# Minibinder design against an MdcG domain protein

An arginine on a strand of the target, phosphoribosyl-dephospho-CoA transferase MdcG C-terminal domain-containing protein, meets both the backbone of an acidic loop and a phenylalanine ring in the starting 81-residue minibinder. All structures and outcomes here are computed predictions, and real binding may differ.

Target sequence: MDKTQLKRHDLVYPSSIGRARLKQVFLNELTGEKAFLAADIFRADSVIPGIVRRAEVLSADVIPLGFVHPQLCEGRRLRLTAELEVGEAVKLKRPYELAAAEFKVSTNCLAAAQAACSYAAERRLKLGILGSAGLEIATGLPFTNSESDLDLLITGLSLQQLQEVDTELQAIGKKFQVDIDLETELINGYGIKAAELFQPTQTVLGKSLQDVQILKKKTVVEILSQEA

Starting binder: MRRFRFRFVFGENFEVLAYEVLEDFLENQPNFTEEQKEKMRKKFKQLSKEEKEQVVRLMQAFDDEDDFDDAVLDMIERFLN

Structure prediction before any mutation:
């Protein structure tokens, strides 16, 4: 797998060898329910992928991943940080591939996701699915519930186009009683919550694989215009 | 569930809603002692409106499922410690 192609939110599937190695790492560090859930994530036949995460120091030989489990641990989502060897990665799924998939609608969140994907397809928008909805679509496991937000990714739109799309997505969210949060992906590697761009502030928060930065909104809007 | 969406917080009711965002954030931090929370409340009150807006934005961003590090939390703590 070519590590230079990885982006935030990408899903990476470990090989059975990679899962066995990570299982041992976490079983040496964890006890009780956390150890049980980690062992389940890292079973040889597990369908749970890792999420490409930010890391300050990156070795060329590892992929920094985060893992979550659909079952809550003491009322909280278990969140494991891992480093996968590049040779242990066997599959990559991008958020945009999840939006093109057929999936079972088990929650209001996934019903809203299906409506959003239909809207995006009709308008030829490049839309991706993030977060718990993305994980449930990718795995078939119950990552969403009645209180889950719908996190979406979009690229290639100007500020005005983002406003128009966000308005339509908010209408979908009201219909299904789901809070929809739209992120836009810039060519410079920063993801920006679209709602921040619509606020009367001069700055926005940008998240990349390397860092988190407070960015000038004017600069972000210029980049969006150039990429549209 | 998000109680405090960006577009509903950063408007004419900001002063009231900002404190609600702060309390929700602090309630969900298992590693903060009550003494630490009280210091953060006191410091938040002393912040300018612009600083409060930045901290509130960070608090709303912190609960992102794809963040597996403390980068955003560290930024919040720099304002509040």
């Amino acid at each position: 797998m070519d590590k230079t192609q990885l982006k935030r939110h990408d899903l990476v599937y470990p090989s059975s060898i990679g899962r066995a190695r990570l299982k041992q790492v976490f079983l040496n560090e964890l006890t009780g329910e956390k150890a049980f859930l980690a062992a389940d994530i890292f079973r040889a036949d597990s369908v749970i992928p890792g999420i490409v995460r930010r890391a300050e120091v990156l070795s060329a030989d590892v992929i920094p991943l985060g893992f979550v489990h659909p079952q809550l641990c003491e009322g909280r989502r278990l969140r494991l940080t891992a480093e996968l060897e590049v040779g242990e990665a066997v599959k990559l799924k991008r958020p945009y591939e999840l939006a093109a998939a057929e999936f079972k609608v088990s929650t209001n969140c996934l019903a809203a996701a299906q409506a959003a994907c239909s809207y995006a397809a009709e308008r030829r928008l490049k839309l991706g699915i993030l977060g718990s909805a993305g994980l449930e679509i990718a795995t078939g496991l119950p990552f969403t519930n009645s209180e889950s937000d719908l996190d979406l990714l979009i690229t290639g739109l100007s500020l005005q186009q983002l406003q128009e799309v966000d308005t339509e997505l908010q209408a979908i969210g009201k219909k299904f009683q789901v809070d929809i949060d739209l992120e836009t992906e810039l060519i410079n590697g920063y993801g920006i919550k679209a709602a921040e761009l619509f606020q009367p502030t001069q700055t926005v928060l940008g998240k990349s694989l390397q860092d988190v930065q407070i960015l000038k909104k004017k600069t972000v809007v210029e980049i969006l215009s150039q990429e549209a | 569930m998000r109680r405090f969406r960006f577009r509903f917080v950063f408007g004419e009711n900001f002063e009231v809603l900002a404190y609600e965002v702060l309390e929700d954030f602090l309630e969900n931090q298992p590693n903060f002692t009550e003494e630490q929370k009280e210091k953060m409340r006191k410091k938040f009150k002393q912040l300018s409106k612009e600083e409060k807006e930045q901290v509130v934005r960070l608090m709303q961003a912190f609960d992102d499922e794809d963040d597996f590090d403390d980068a955003v939390l560290d930024m919040i703590e720099r304002f509040l410690n």

That arginine is target R79, and the loop spans binder positions 64 to 69. Each mutant makes swaps in the template, the best binder so far.

Mutant 1. After R to Y at position 57 and M to S at position 75, predicted binding is far worse than the template's. R57 in helix 4 forms a salt bridge with target E196 and hydrogen-bonds to target T203, while M75 in helix 5 rests on target V212 and I214. The mutant has no reliable pose, but losing either the charge pair or the hydrophobic cover could be responsible.

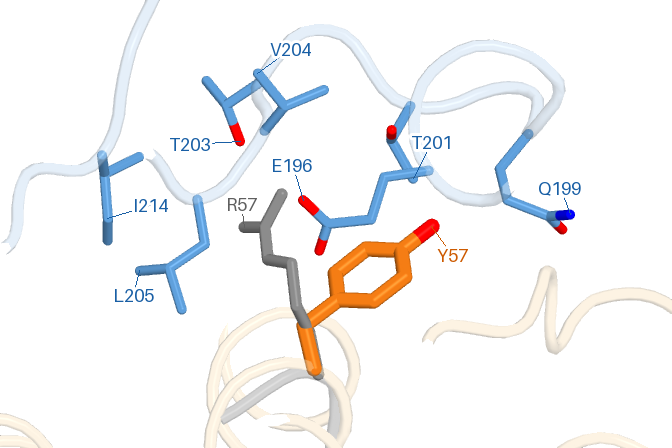
R to Y at position 57, overlaid on the template's pose, with the old side chain gray, the new one orange and target residues, including E196 and T203, blue. Dashes in these pictures mark polar contacts in a single prediction; the description keeps to bonds found in a majority of the models.

Mutant 2. Against the template, F to L at position 10, D to T at position 66 and F to M at position 68 are expected to lose heavily on binding. In the template, F10 touches target Q199, D66 pairs with target R8, and F68 nestles among target I51, R53, G66, V68, R79 and T81. Flexible methionine may fill that pocket poorly, though the mutant cannot be placed with confidence.

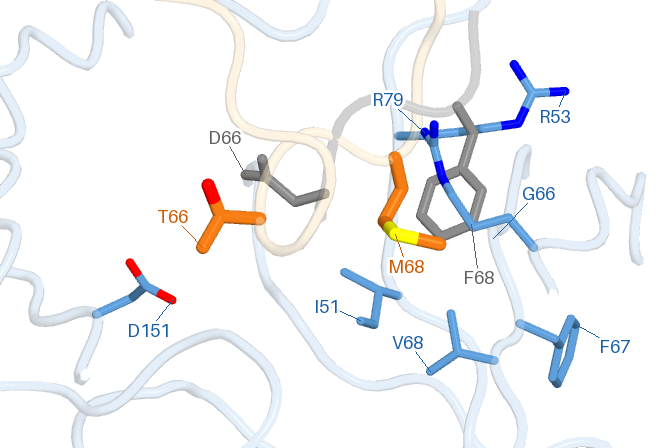
F to M at position 68 and D to T at position 66, with target I51, V68 and R79.

Mutant 3. N to E at position 28 with F to A at position 62 is a predicted gain for binding and becomes the template. Position 28 only grazes target R76 either way, and position 62 has no lasting target contact. Binder D64 gains a salt bridge to target R8, but the swapped residues' own contacts do not explain the result.

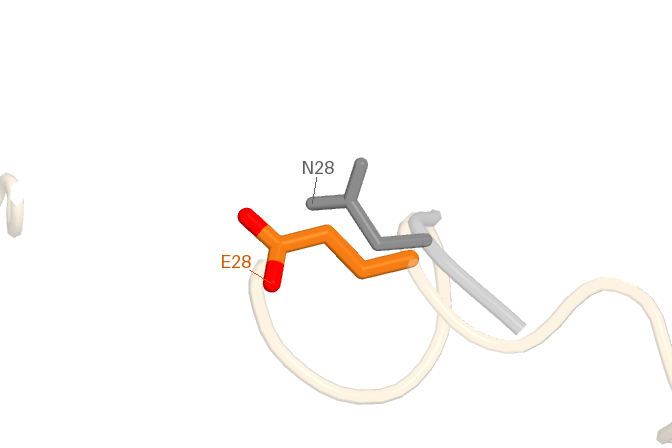
N to E at position 28, with no target residue close enough to show.

Mutant 4. If the binder takes on P to E at position 30 and R to L at position 57, its engagement is predicted to be enhanced, so both carry forward. L57 gives up arginine's polar bonds but still lies against target E196 and V204, suggesting that compact hydrophobic contact suffices. Position 30 stays at the fringe of target R76, while binder R3 gains a salt bridge to target D149.

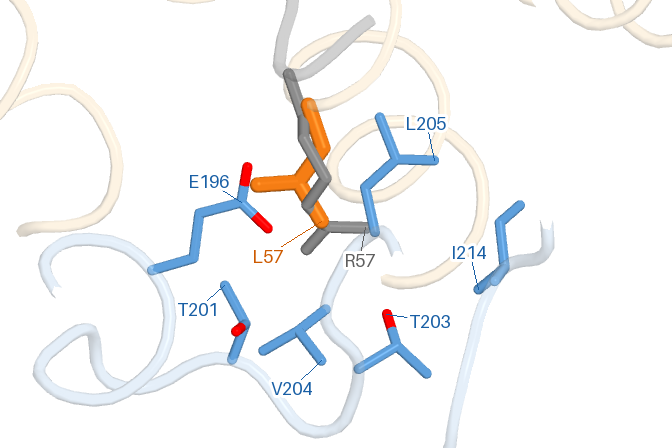
R to L at position 57, with target E196, V204 and L205.

Mutant 5. Relative to the template, R to K at position 3 with F to I at position 68 is predicted to bind far worse. K3 loses the salt bridges to target D149 and D181. I68 leaves the pocket, making only a backbone hydrogen bond to target R53, and binder D67 releases target R54 and R79. Branched isoleucine may be unable to seat the loop as a flat ring does.

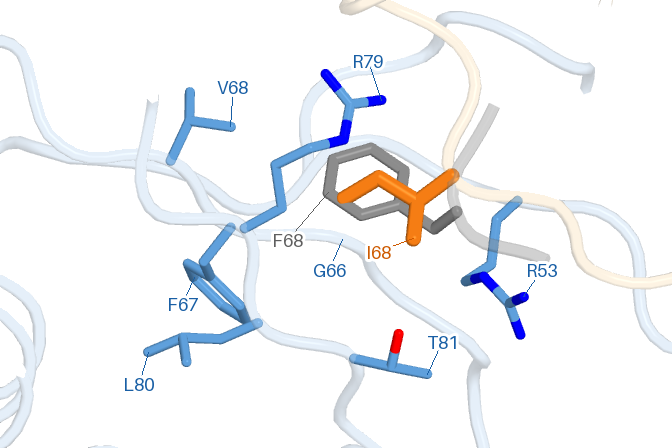
F to I at position 68, with target R53, V68 and R79.

Mutant 6. With F to Y at position 6, Y to E at position 19 and A to G at position 61, the binder is predicted to outperform the template, and replaces it. Positions 6 and 19 make no stable target contact before or after. G61 in helix 4 forms a backbone hydrogen bond to target K207, which alanine only brushes, so removing the methyl may allow a closer approach.

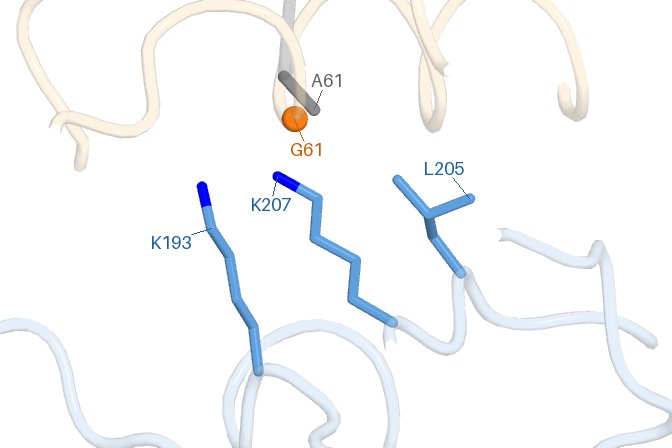
A to G at position 61, with target K193, L205 and K207.

Mutant 7. After F to Y at position 4, L to E at position 57 and D to R at position 69, predicted binding is far worse than the template's. No dependable pose emerges. F4 has no regular target contact to lose, but E57 would put an acid beside target E196, and R69 would turn a salt bridge with target R54 into a like-charge pair. Either repulsion could contribute.

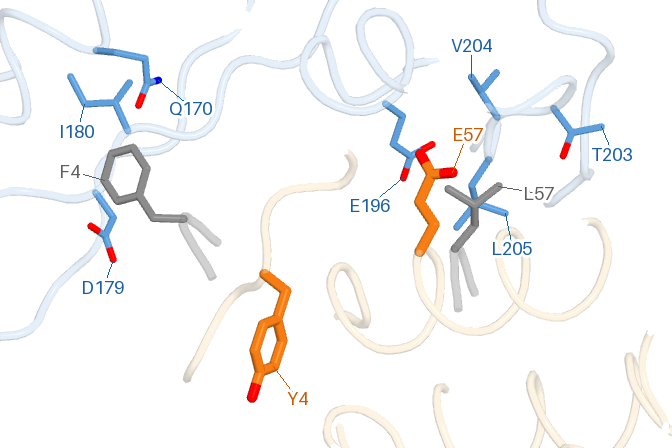
L to E at position 57 and F to Y at position 4, overlaid on the template's pose, with target D179, E196 and V204.

Mutant 8. Against the template, Q to E at position 54, G to S at position 61 and M to F at position 75 lose badly on modelled binding. The original residues all meet target strands: Q54 at I214, G61 at K207, and M75 at V212 and Q213. Added bulk or charge may disturb this fit, but the mutant's placement is too uncertain to tell.

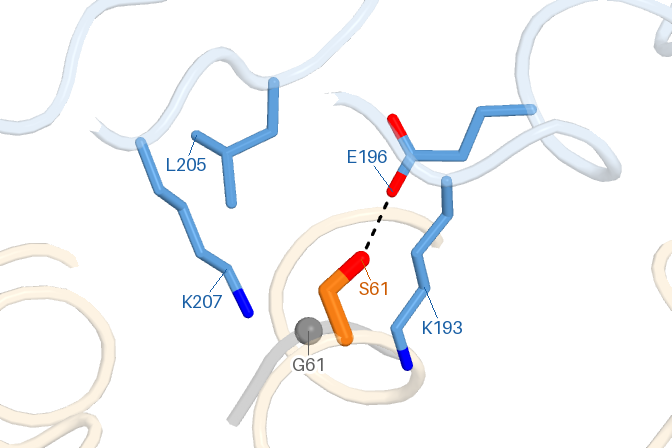
G to S at position 61, with target L205 and K207.

Mutant 9. Q to R at position 60 with F to L at position 68 is a large predicted loss for binding. R60 drops a backbone hydrogen bond to target K193. L68 merely skims target R53 and R79, and the binder loop loses hydrogen bonds to target S132 and R79. Hydrophobicity alone seems insufficient for the pocket, although R60 may share the blame.

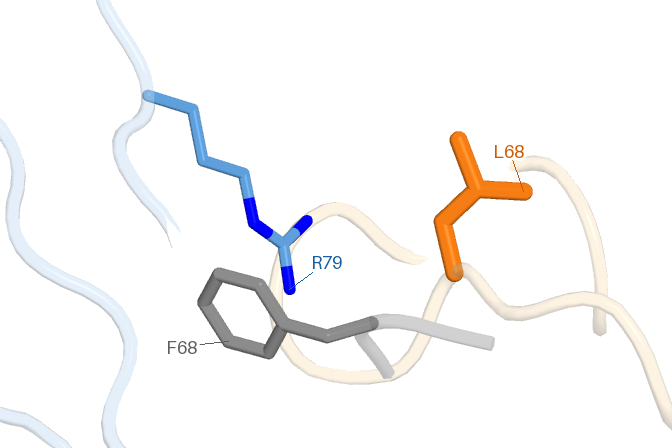
F to L at position 68, with the template overlaid on the new pose, near target R79.

Mutant 10. If the binder takes on D to M at position 66 and D to Y at position 69, its engagement is expected to be severely impaired. D66 hydrogen-bonds to target H9, and D69 pairs with target R54. The mutant finds no convincing pose, plausibly because large neutral side chains suit this basic patch less well than short acids.

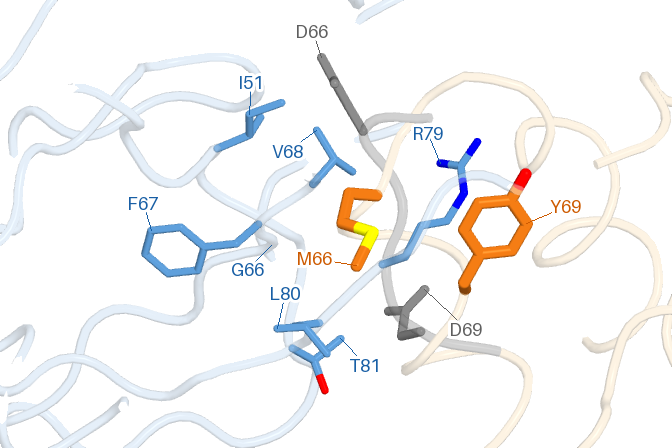
D to M at position 66 and D to Y at position 69, with target I51, V68 and R79.

Mutant 11. Relative to the template, R to K at positions 2 and 3 with R to D at position 7 is predicted to bind about the same, and is not kept. K3 preserves the salt bridges to target D149 and D181. D7 loses arginine's bridge to target D166, but binder Y6 gains a hydrogen bond to target E196, perhaps compensating.

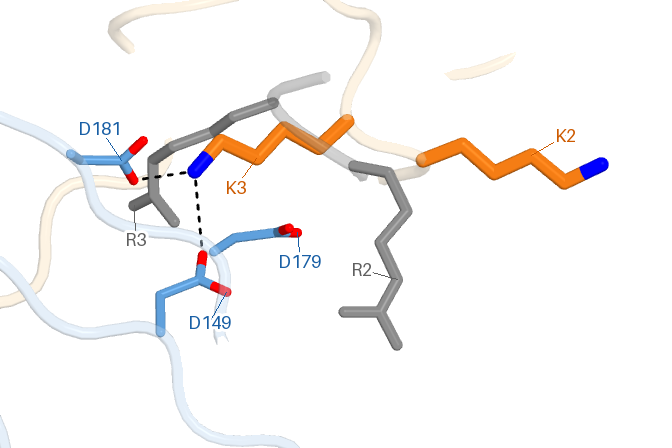
R to K at positions 2 and 3, with the template overlaid on the new pose, near target D149, D179 and D181.

Mutant 12. With R to K at position 3, F to M at position 68 and A to E at position 71, the binder is expected to underperform the template by far. K3 still pairs with target D149, and E71 adds a salt bridge to target R54. M68, however, retains only a glancing contact with target R53, making the vacated pocket the likeliest cause.

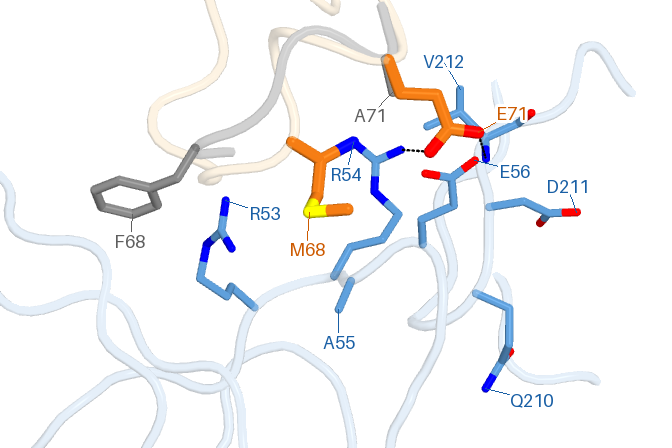
F to M at position 68 and A to E at position 71, with the template overlaid on the new pose, near target R53, R54 and V212.

Mutant 13. After R to N at position 2 and Q to E at position 60, predicted binding is on par with that of the template, which stays. R2 hardly reaches target D179, so N2 gives up little. E60 loses the backbone hydrogen bond to target K193, suggesting that this bond is dispensable.

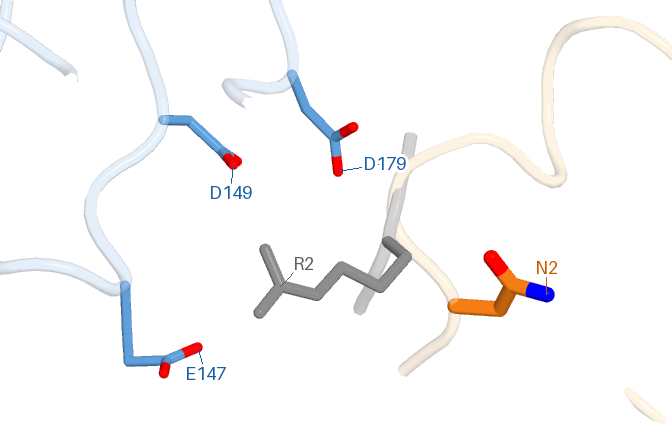
R to N at position 2, with target E147, D149 and D179.

Mutant 14. Against the template, D to K at position 64, D to E at position 66 and F to L at position 68 are predicted to lose by a wide margin. K64 trades salt bridges with target R8 and K207 for one with target D149. E66 leaves target H9 and approaches the like-charged target D151, while L68 reaches only target G66 and R79. Binder D67 also loses contacts, so the whole loop appears unseated.

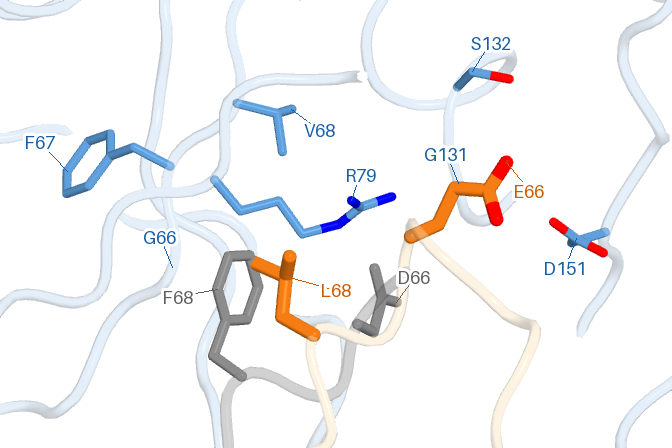
F to L at position 68 and D to E at position 66, with target G66, R79 and D151.

Mutant 15. R to E at position 7, F to E at position 8 and F to R at position 79 together are a predicted gain for binding and enter the template. E7 gives up the bridge to target D166, E8 stays clear of the target, and the binder's new R79 just grazes target I214. Binder Y6 gains contacts with target E196 and Q199, but it also does so in mutant 11 without benefit, so the contacts leave the gain unexplained.

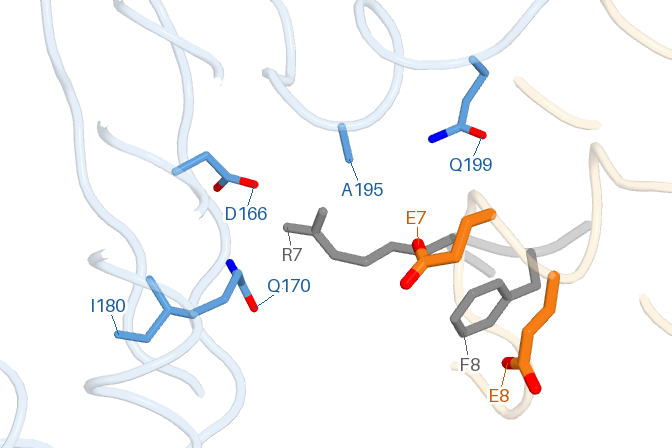
R to E at position 7 and F to E at position 8, with target D166, Q170 and Q199.

Mutant 16. If the binder takes on D to W at position 67 and A to I at position 71, its engagement is expected to be impaired. W67 spreads over target I51, F67 and V68, and I71 extends its reach to target R54 and E56. The added packing apparently cannot replace D67's salt bridges to target R8, R54 and K207.

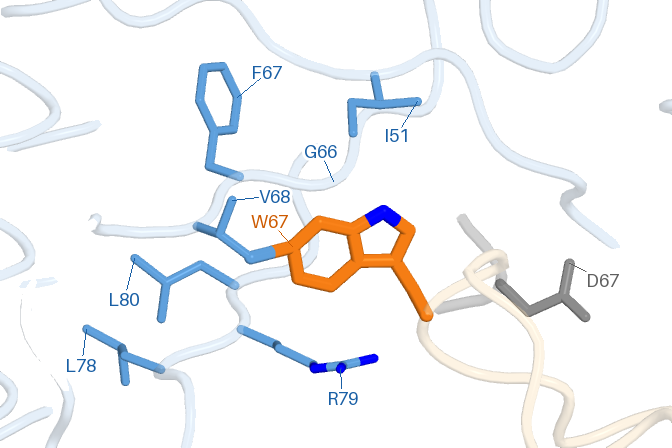
D to W at position 67, with target I51, F67, V68 and R79.

Mutant 17. Relative to the template, Y to K at position 6 with E to Y at position 30 is predicted to bind worse. Y6 in helix 1 lies against target K193, A195, E196 and Q199, a surface that K6 largely abandons. Y30 cannot keep E30's salt bridge to target R76. Either loss could account for the decline.

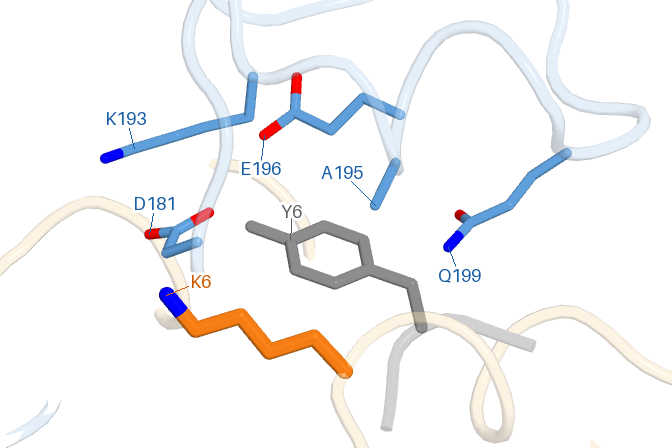
Y to K at position 6, with target K193, E196 and Q199.

Mutant 18. With E to Q at position 30 and V to E at position 72, the binder is predicted to perform like the template, which stays. Q30 loses the bridge to target R76, while E72 stays against target V212 and adds a bridge to target K207. The effects may cancel, or both may be small.

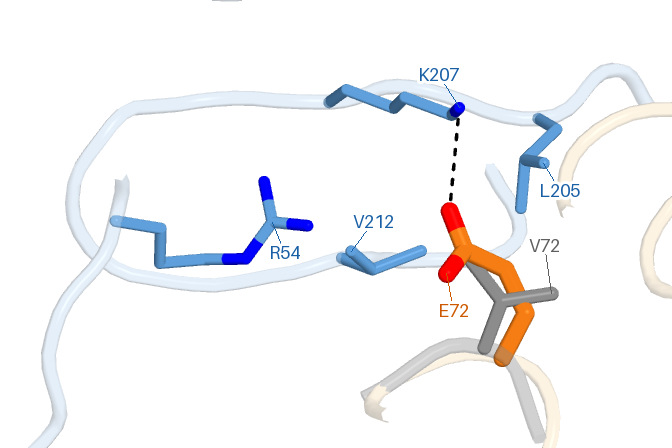
V to E at position 72, with target K207 and V212.

The best design is mutant 15, which also carries the swaps of mutants 3, 4 and 6. It has a confidently modelled interface and is predicted to bind far better than the start.

Final binder: MRRFRYEEVFGENFEVLAEEVLEDFLEEQENFTEEQKEKMRKKFKQLSKEEKEQVVLLMQGADDEDDFDDAVLDMIERRLN

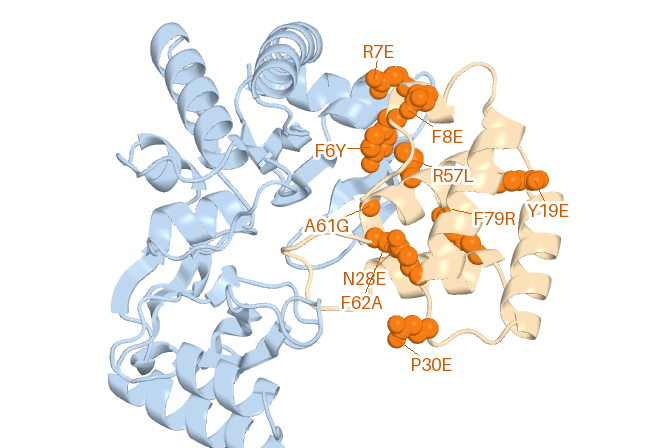
The final complex, with the target pale blue, the binder pale orange and side chains that differ from the start as orange spheres.

The predictions favor a phenylalanine at binder position 68, set in an acidic loop and seated beside target R79. Every mutant with methionine, isoleucine or leucine there fares far worse, although each carries other swaps. Aspartates at positions 64, 66, 67 and 69 complement target R8, H9, R54 and K207, and binder E65 hydrogen-bonds to target S132.

Outside the loop, the favored binder has leucine at 57, glycine at 61, tyrosine at 6, and methionine at 75 against target V212, though no swap is tested alone. Positions 2, 7, 60 and 72 appear more forgiving. The predictions argue against removing the ring at 68, replacing the loop's aspartates with bulky or basic residues, placing an acid at 57 beside target E196, and adding bulk at 61 and 75.